The surface that the binder covered on its target, a GNAT family N-acetyltransferase from Streptomyces, consisted of the N-terminal tail, the exposed edge of the strand that follows it, and one face of a neighboring helix. All structures and outcomes here were computed, not measured, with each effect resting on a model's assessment of the predicted interface.

Target sequence: MDGTVSWYRETKANGRHRAELRKLMVHPAARGRGTARALLAEAESAATRAGVVLLFLDTETGSGAERVYRSAGWTEAGTIPDYATDPEGWLHPTTLFYKQLGRAHR

Starting binder, a 66-residue miniprotein: GKIHTVDQDNLDAFIAKYSAYFERQGVSPEEIRKRHKGISAVFIFPPDEDDLSDEDLRFFLDLVLN

Predicted structure:
């Protein structure tokens, strides 16, 4: 398996226009950023077809994934300190990204 | 390679296509449907452009069940 990603539409009535991307993963042996970009493009296209107008995600601050999201046109919204623990129990910050897929419906 | 999509529209067909694998793992179609209910779609990019391998399906199950 070269890579995977999933997306989750918000279930709250006032949030059905947005969705979260989760678990973008590219196998180390697959090599190349082309796999990650292809997965993002497919997820963005599917979310657009479903009527989602805002995607968001979080990723570990300082990870290589941040560069992938920026190159794919995602906007960095900020960093939250102490967001996640690693397997050894140390706290790590997360960086939030979002991408608008179309016009927000009022 | 070709990206495979598992969404709400094709989930039943996906489960049926790979039912032998899911049966070997001891995971019922009902459990898969319940766990996938909160997911809008899973995208899988296999190295082979044909069918998904056991490794691809194991990753799908890990994602859905956890």
């Amino acid at each position: 398996m070269d890579g995977t990603v999933s997306w989750y539409r918000e279930t709250k009535a006032n949030g059905r226009h947005r969705a979260e991307l989760r678990k973008l993963m590219v196998h180390p042996a697959a090599r190349g950023r082309g796999t990650a970009r292809a997965l993002l493009a497919e997820a963005e296209s599917a979310a657009t077809r479903a009527g989602v107008v805002l995607l968001f995600l979080d990723t570990e601050t300082g990870s290589g994934a941040e560069r992938v999201y920026r190159s794919a046109g995602w906007t960095e919204a900020g960093t939250i300190p102490d967001y996640a623990t690693d397997p050894e129990g140390w706290l790590h910050p997360t960086t939030l990204f979002y991408k608008q897929l179309g016009r927000a419906h009022r | 390679g070709k990206i495979h999509t598992v969404d709400q529209d094709n989930l039943d067909a996906f489960i049926a296509k790979y039912s032998a694998y899911f049966e070997r793992q001891g995971v019922s179609p009902e459990e898969i449907r319940k766990r996938h209910k909160g997911i809008s779609a899973v995208f899988i990019f296999p190295p082979d452009e044909d069918d998904l391998s056991d490794e691809d399906l194991r990753f799908f199950l890990d994602l859905v069940l956890n």

The binder's second strand paired with the target's edge strand, and its third helix lay near the target's Met1. Each step altered the working design, the best binder found up to then.

The first step put valine in place of Ile44 and lysine in place of Glu55. The isoleucine had rested against the target's Met1, which the glutamate only grazed. Once both were in the sequence, predicted affinity was lower. No reliable complex emerged, so neither the shorter side chain nor the reversed charge could be singled out.

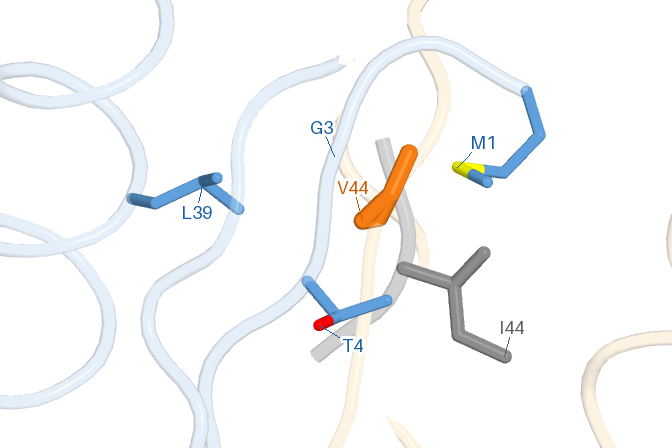
Valine in place of Ile44 near the target's Met1, Gly3, Thr4 and Leu39, with the old side chain gray, the new one orange and target residues blue. Throughout, dashed lines are the polar contacts of just the one model drawn; the text counts only contacts that most of the models share.

Next came proline in place of Ala41, which lay against the target's Trp7 and shared a backbone hydrogen bond with it. As modeled, this impaired binding and left the binder's placement uncertain. Proline lacks an amide hydrogen and restricts the backbone, so it probably disturbed the strand pairing.

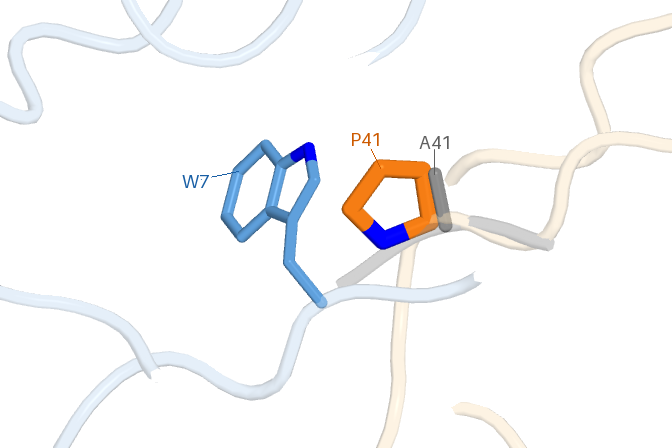
Proline in place of Ala41, beside the target's Trp7.

The third step combined tyrosine in place of Gly38, leucine in place of Phe43 and isoleucine in place of Phe59. On the target, Gly38 had brushed Tyr8 and Phe59 had touched Met1, while Phe43 bonded to the strand backbone and nestled among Val5, Trp7, Glu42, Ala43 and Ala46. Benchmarked against the working design, the variant ranked far lower for predicted binding and had no dependable pose. Losing the ring that bridged strand and helix was a plausible cause, though untested alone.

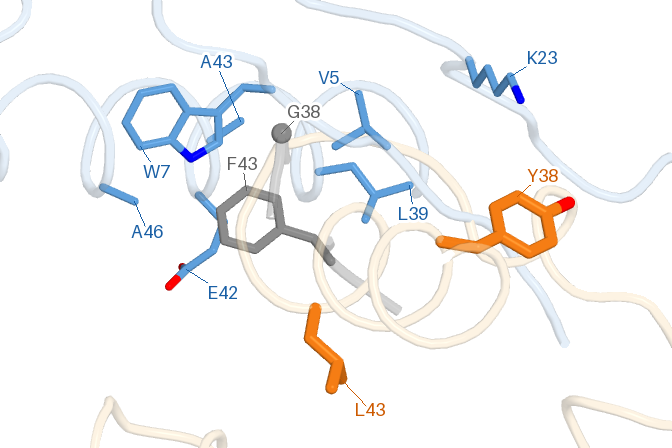
Leucine in place of Phe43 and tyrosine in place of Gly38, overlaid on the earlier pose, with target residues including Val5, Trp7 and Glu42.

The fourth step placed asparagine at both Gly38 and Leu63, the latter having leaned on the target's Ser6 and Lys23. With these in the sequence, predicted affinity was much higher, and the variant became the working design. Asn38 made a backbone hydrogen bond with the target's Arg9 and another hydrogen bond with Arg16. Asn63 only skimmed the target's Tyr8 and Lys23, and Pro47 lost its contact with Met1. Extended strand pairing may have helped, but the two substitutions were never separated.

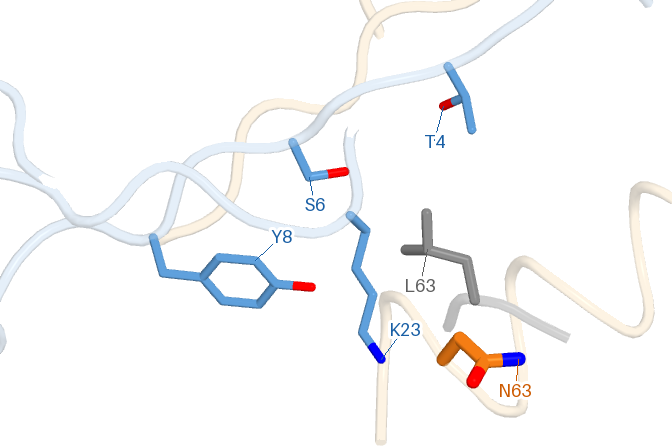
Asparagine in place of Leu63, near the target's Thr4, Ser6, Tyr8 and Lys23.

Glutamate was then modeled in place of Pro46, which had sat against the target's Met1 and Asp2. It appeared to enhance binding and was carried forward. Glu46 hydrogen-bonded to the backbone of Met1, while the binder's Pro47 and Val64 gained contacts with the target's Asp2 and Thr4, respectively. Removing proline may have let the end of the strand settle against the tail.

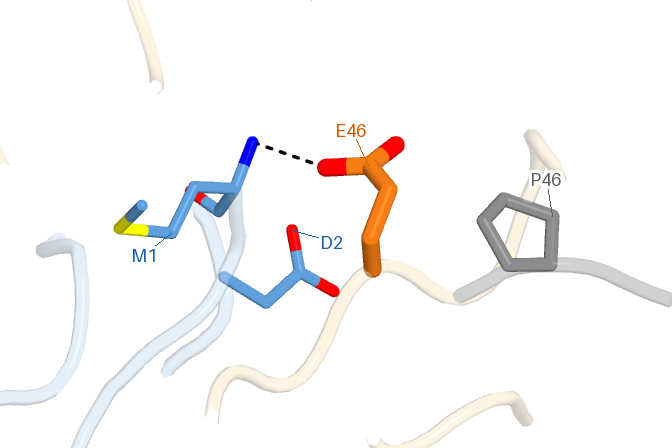
Glutamate in place of Pro46 by the target's Met1 and Asp2, with the old binder overlaid on the new pose.

The sixth step tried tryptophan in place of Glu46, the residue now bonded to the target's Met1. Against the working design, it ranked lower for predicted binding. The large ring hardly reached Met1 or Asp2, apparently giving up the hydrogen bond without supplying useful packing.

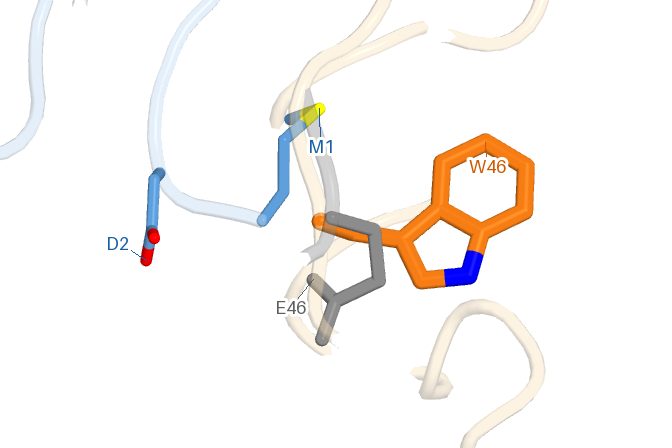
Tryptophan in place of Glu46, near the target's Met1 and Asp2.

The seventh step introduced arginine in place of Pro47, which touched the target's Asp2. Once it was present, expected affinity was essentially unchanged, and proline stayed. Arg47 formed a salt bridge with Asp2 but also approached the target's Arg33, so attraction and repulsion may have canceled.

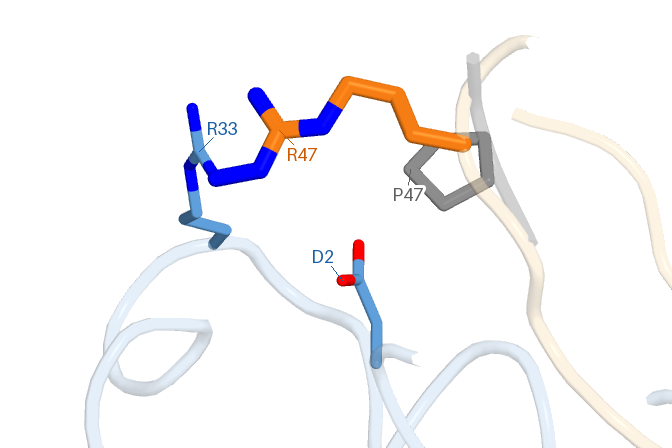
Arginine in place of Pro47, with the target's Asp2 and Arg33.

The eighth step paired serine in place of Ile44 with leucine in place of Phe59. Both old residues had contacted the target's Met1, and Phe59 also reached Met25. In the model, binding was severely impaired. Leu59 retained only Met25, and the binder shifted, with Ser44 bonding to the target's Asp2 and Gly3 as Phe45 had done. Despite some new contacts, hydrogen bonds from binder positions 40, 41 and 43 disappeared. Less hydrophobic bulk around Met1 may have allowed the strand to slip out of register.

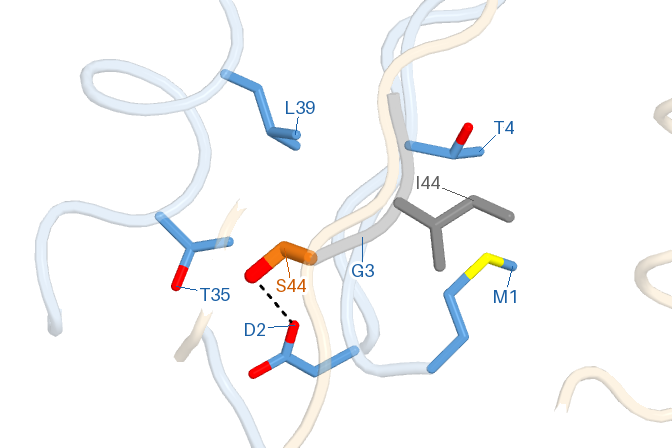
Serine in place of Ile44, among the target's Met1, Asp2, Gly3, Thr4, Thr35 and Leu39.

The ninth step tested tyrosine in place of Phe43, the ring between the target's strand and helix. The variant ranked about level with the working design for predicted binding and was not adopted. Tyr43 kept most of the packing and added hydrogen bonds to the target's Trp7 and Thr4, but lost Ala46. The site seemed to accept a hydroxyl without rewarding it.

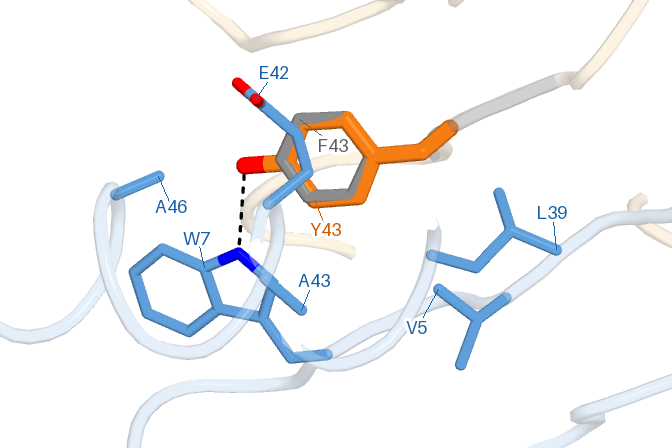
Tyrosine in place of Phe43, with the target's Val5, Trp7, Leu39, Glu42, Ala43 and Ala46.

The tenth step brought glutamate in place of Ser40, leucine in place of Glu46 and glycine in place of Glu49. Ser40 had touched the target's Trp7 and bonded to the backbones of Trp7 and Arg9. Glu46 had bonded to Met1, and Glu49 had no lasting contact. With all three in the sequence, predicted affinity was higher, and this became the working design.

Glu40 kept the Trp7 backbone bond and lay along the target's Trp7, Tyr8 and Arg9. Leu46 and Pro47 both met Met1, Ile3 gained contact with the target's Leu39, and Gly49 remained free. Broader packing at both ends of the strand may have outweighed the lost hydrogen bonds, though no single substitution could be credited.

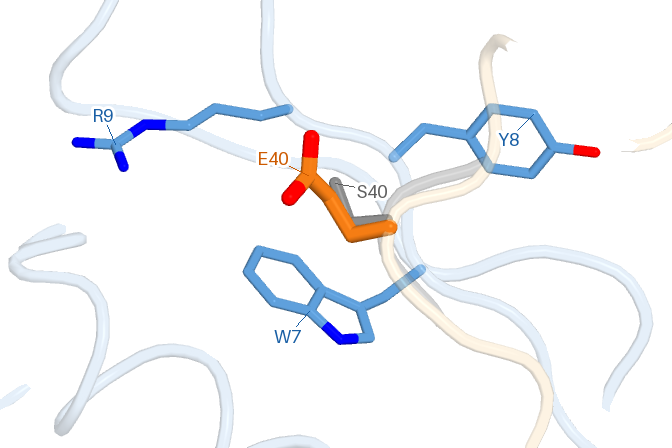
Glutamate in place of Ser40, alongside the target's Trp7, Tyr8 and Arg9.

The eleventh step used alanine in place of Glu40, lysine in place of Pro47 and tyrosine in place of Phe59. On the target, these had respectively covered Trp7 through Arg9, Met1 and Asp2, and Met1 and Met25. The modeled combination greatly impaired binding and gave no trustworthy complex. Three points of packing had changed at once, so the cause remained unresolved.

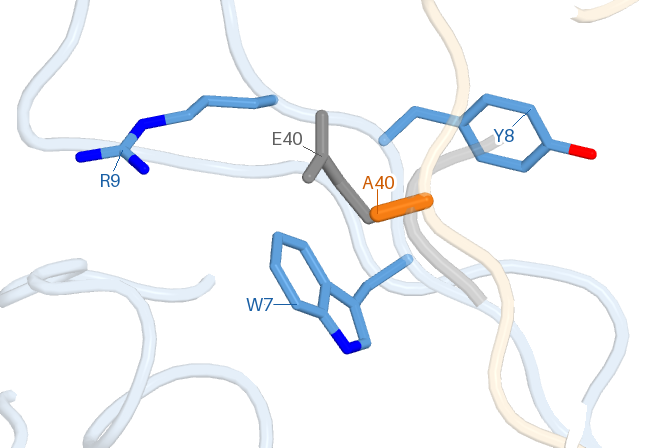
Alanine in place of Glu40, with the target's Trp7, Tyr8 and Arg9.

Tyrosine then went in place of Phe60, which made only glancing contact with the target's Met1. It ranked about equally with the working design for predicted binding and was set aside. Tyr60 had no persistent target contact, consistent with a peripheral position.

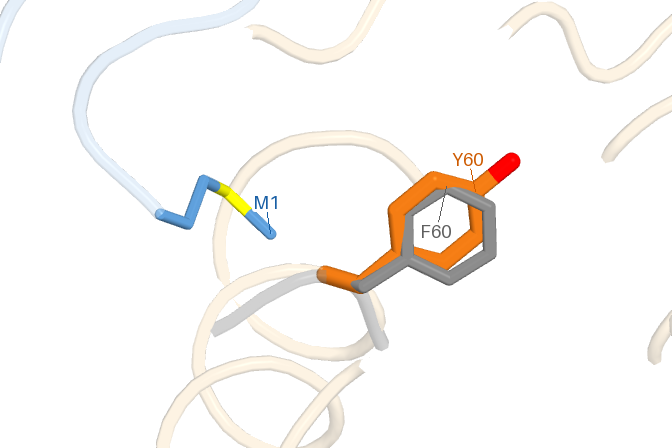
Tyrosine in place of Phe60, shown with the target's Met1.

The thirteenth step put tyrosine in place of both Phe43 and Phe45, and alanine in place of Pro47. Phe43 bridged the target's strand and helix, and Pro47 touched its tail. Phe45 bonded to the backbone of the target's Asp2 and Gly3 and fitted against Thr35, Ala38 and Leu39. Once these changes were made, predicted affinity was far lower, with no credible pose. Tyr43 had been tolerated earlier, as had one replacement of Pro47, so suspicion fell on a hydroxyl crowding the Phe45 site, though that was not isolated.

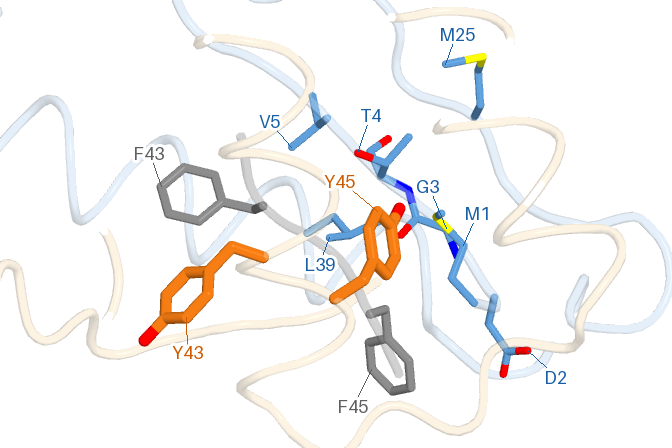
Tyrosines in place of Phe43 and Phe45, overlaid on the earlier pose, with target residues including Asp2, Gly3, Val5 and Leu39.

Histidine was next modeled in place of Glu40, which stretched along the target's Trp7, Tyr8 and Arg9. It appeared to weaken binding. His40 preserved the bond and packing with Trp7 but lost the other two residues. Glutamate's flexible side chain, and perhaps its negative charge near Arg9, seemed the better match.

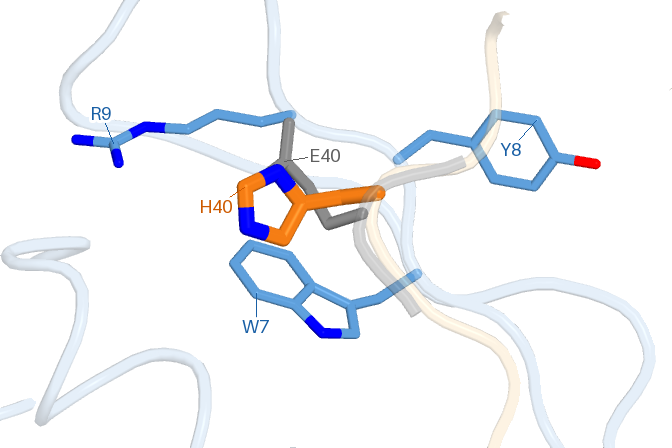
Histidine in place of Glu40, by the target's Trp7, Tyr8 and Arg9.

The fifteenth step set tyrosine in place of Ile3, which rested on Ala38, Leu39 and Glu42 of the target's helix. Compared with the working design, it ranked lower for predicted binding. Tyr3 touched the same residues, but Phe45 lost the target's Ala38 and Pro47 lost Met1, suggesting that the larger ring displaced its neighbors.

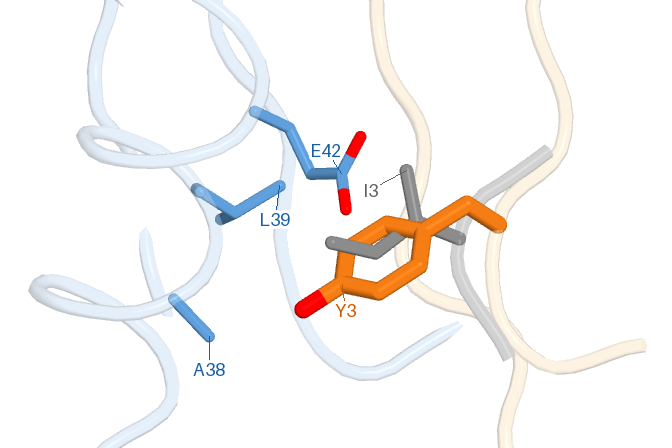
Tyrosine in place of Ile3, against the target's Ala38, Leu39 and Glu42.

The sixteenth step tried valine in place of Phe60, at the fringe of the target's Met1. With valine present, expected affinity was about the same, and the working design stood. Val60 did pack against Met1, but that contact brought no evident benefit.

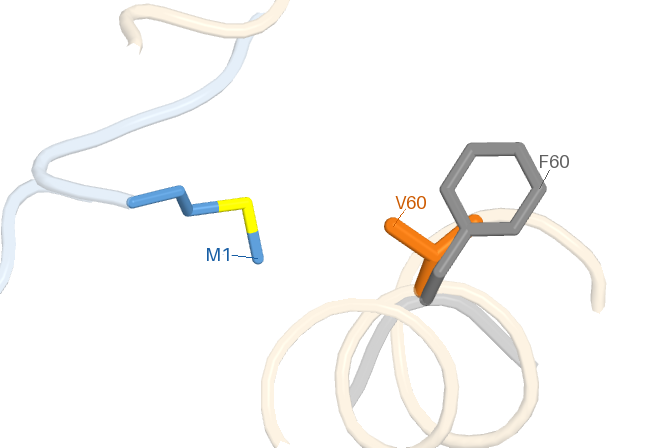
Valine in place of Phe60, next to the target's Met1.

The best design overall was therefore that of the tenth step, carrying Asn38, Glu40, Leu46, Gly49 and Asn63. It ranked far above the start for predicted binding, with a confidently modeled interface. In this model Asn38 simply packed on the target's Tyr8, without its earlier hydrogen bonds, while the binder's Asn63, Val64 and Asn66 hydrogen-bonded to the target's Lys23.

Final binder: GKIHTVDQDNLDAFIAKYSAYFERQGVSPEEIRKRHKNIEAVFIFLPDGDDLSDEDLRFFLDNVLN

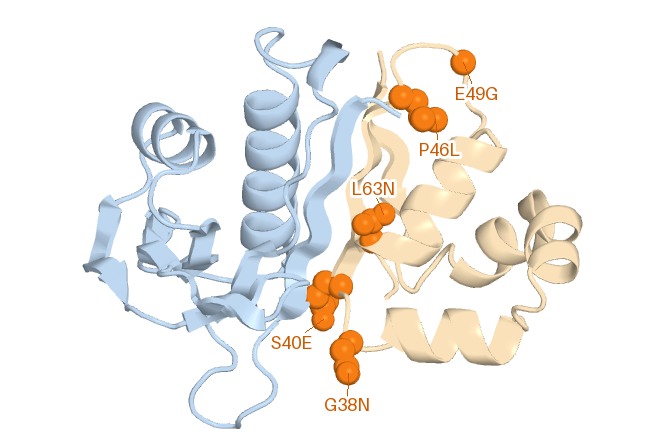
The final complex, with the target pale blue, the binder pale orange and side chains that differ from the start as orange spheres.

Above all, the predictions favored a binder strand paired in register with the target's Asp2 through Trp7, using backbone bonds from positions 40, 41, 43 and 45. Between the target's strand and helix they favored aromatic rings, phenylalanine or tyrosine at 43 and phenylalanine at 45, with a compact isoleucine at 3 beside them. Glutamate suited position 40, where it reached the target's Tyr8 and Arg9, and the binder's Ile44, Leu46, Pro47 and Phe59 formed a hydrophobic cluster around Met1. The asparagines at 38 and 63 were favored as a pair, whereas position 60 was indifferent to the changes tried.

The predictions argued against proline at 41 or 46, bulky rings at 3 or 46, and histidine at 40. Less certainly, because the changes came in groups, they also disfavored smaller side chains at 43, 44 and 59 and a hydroxyl at 45.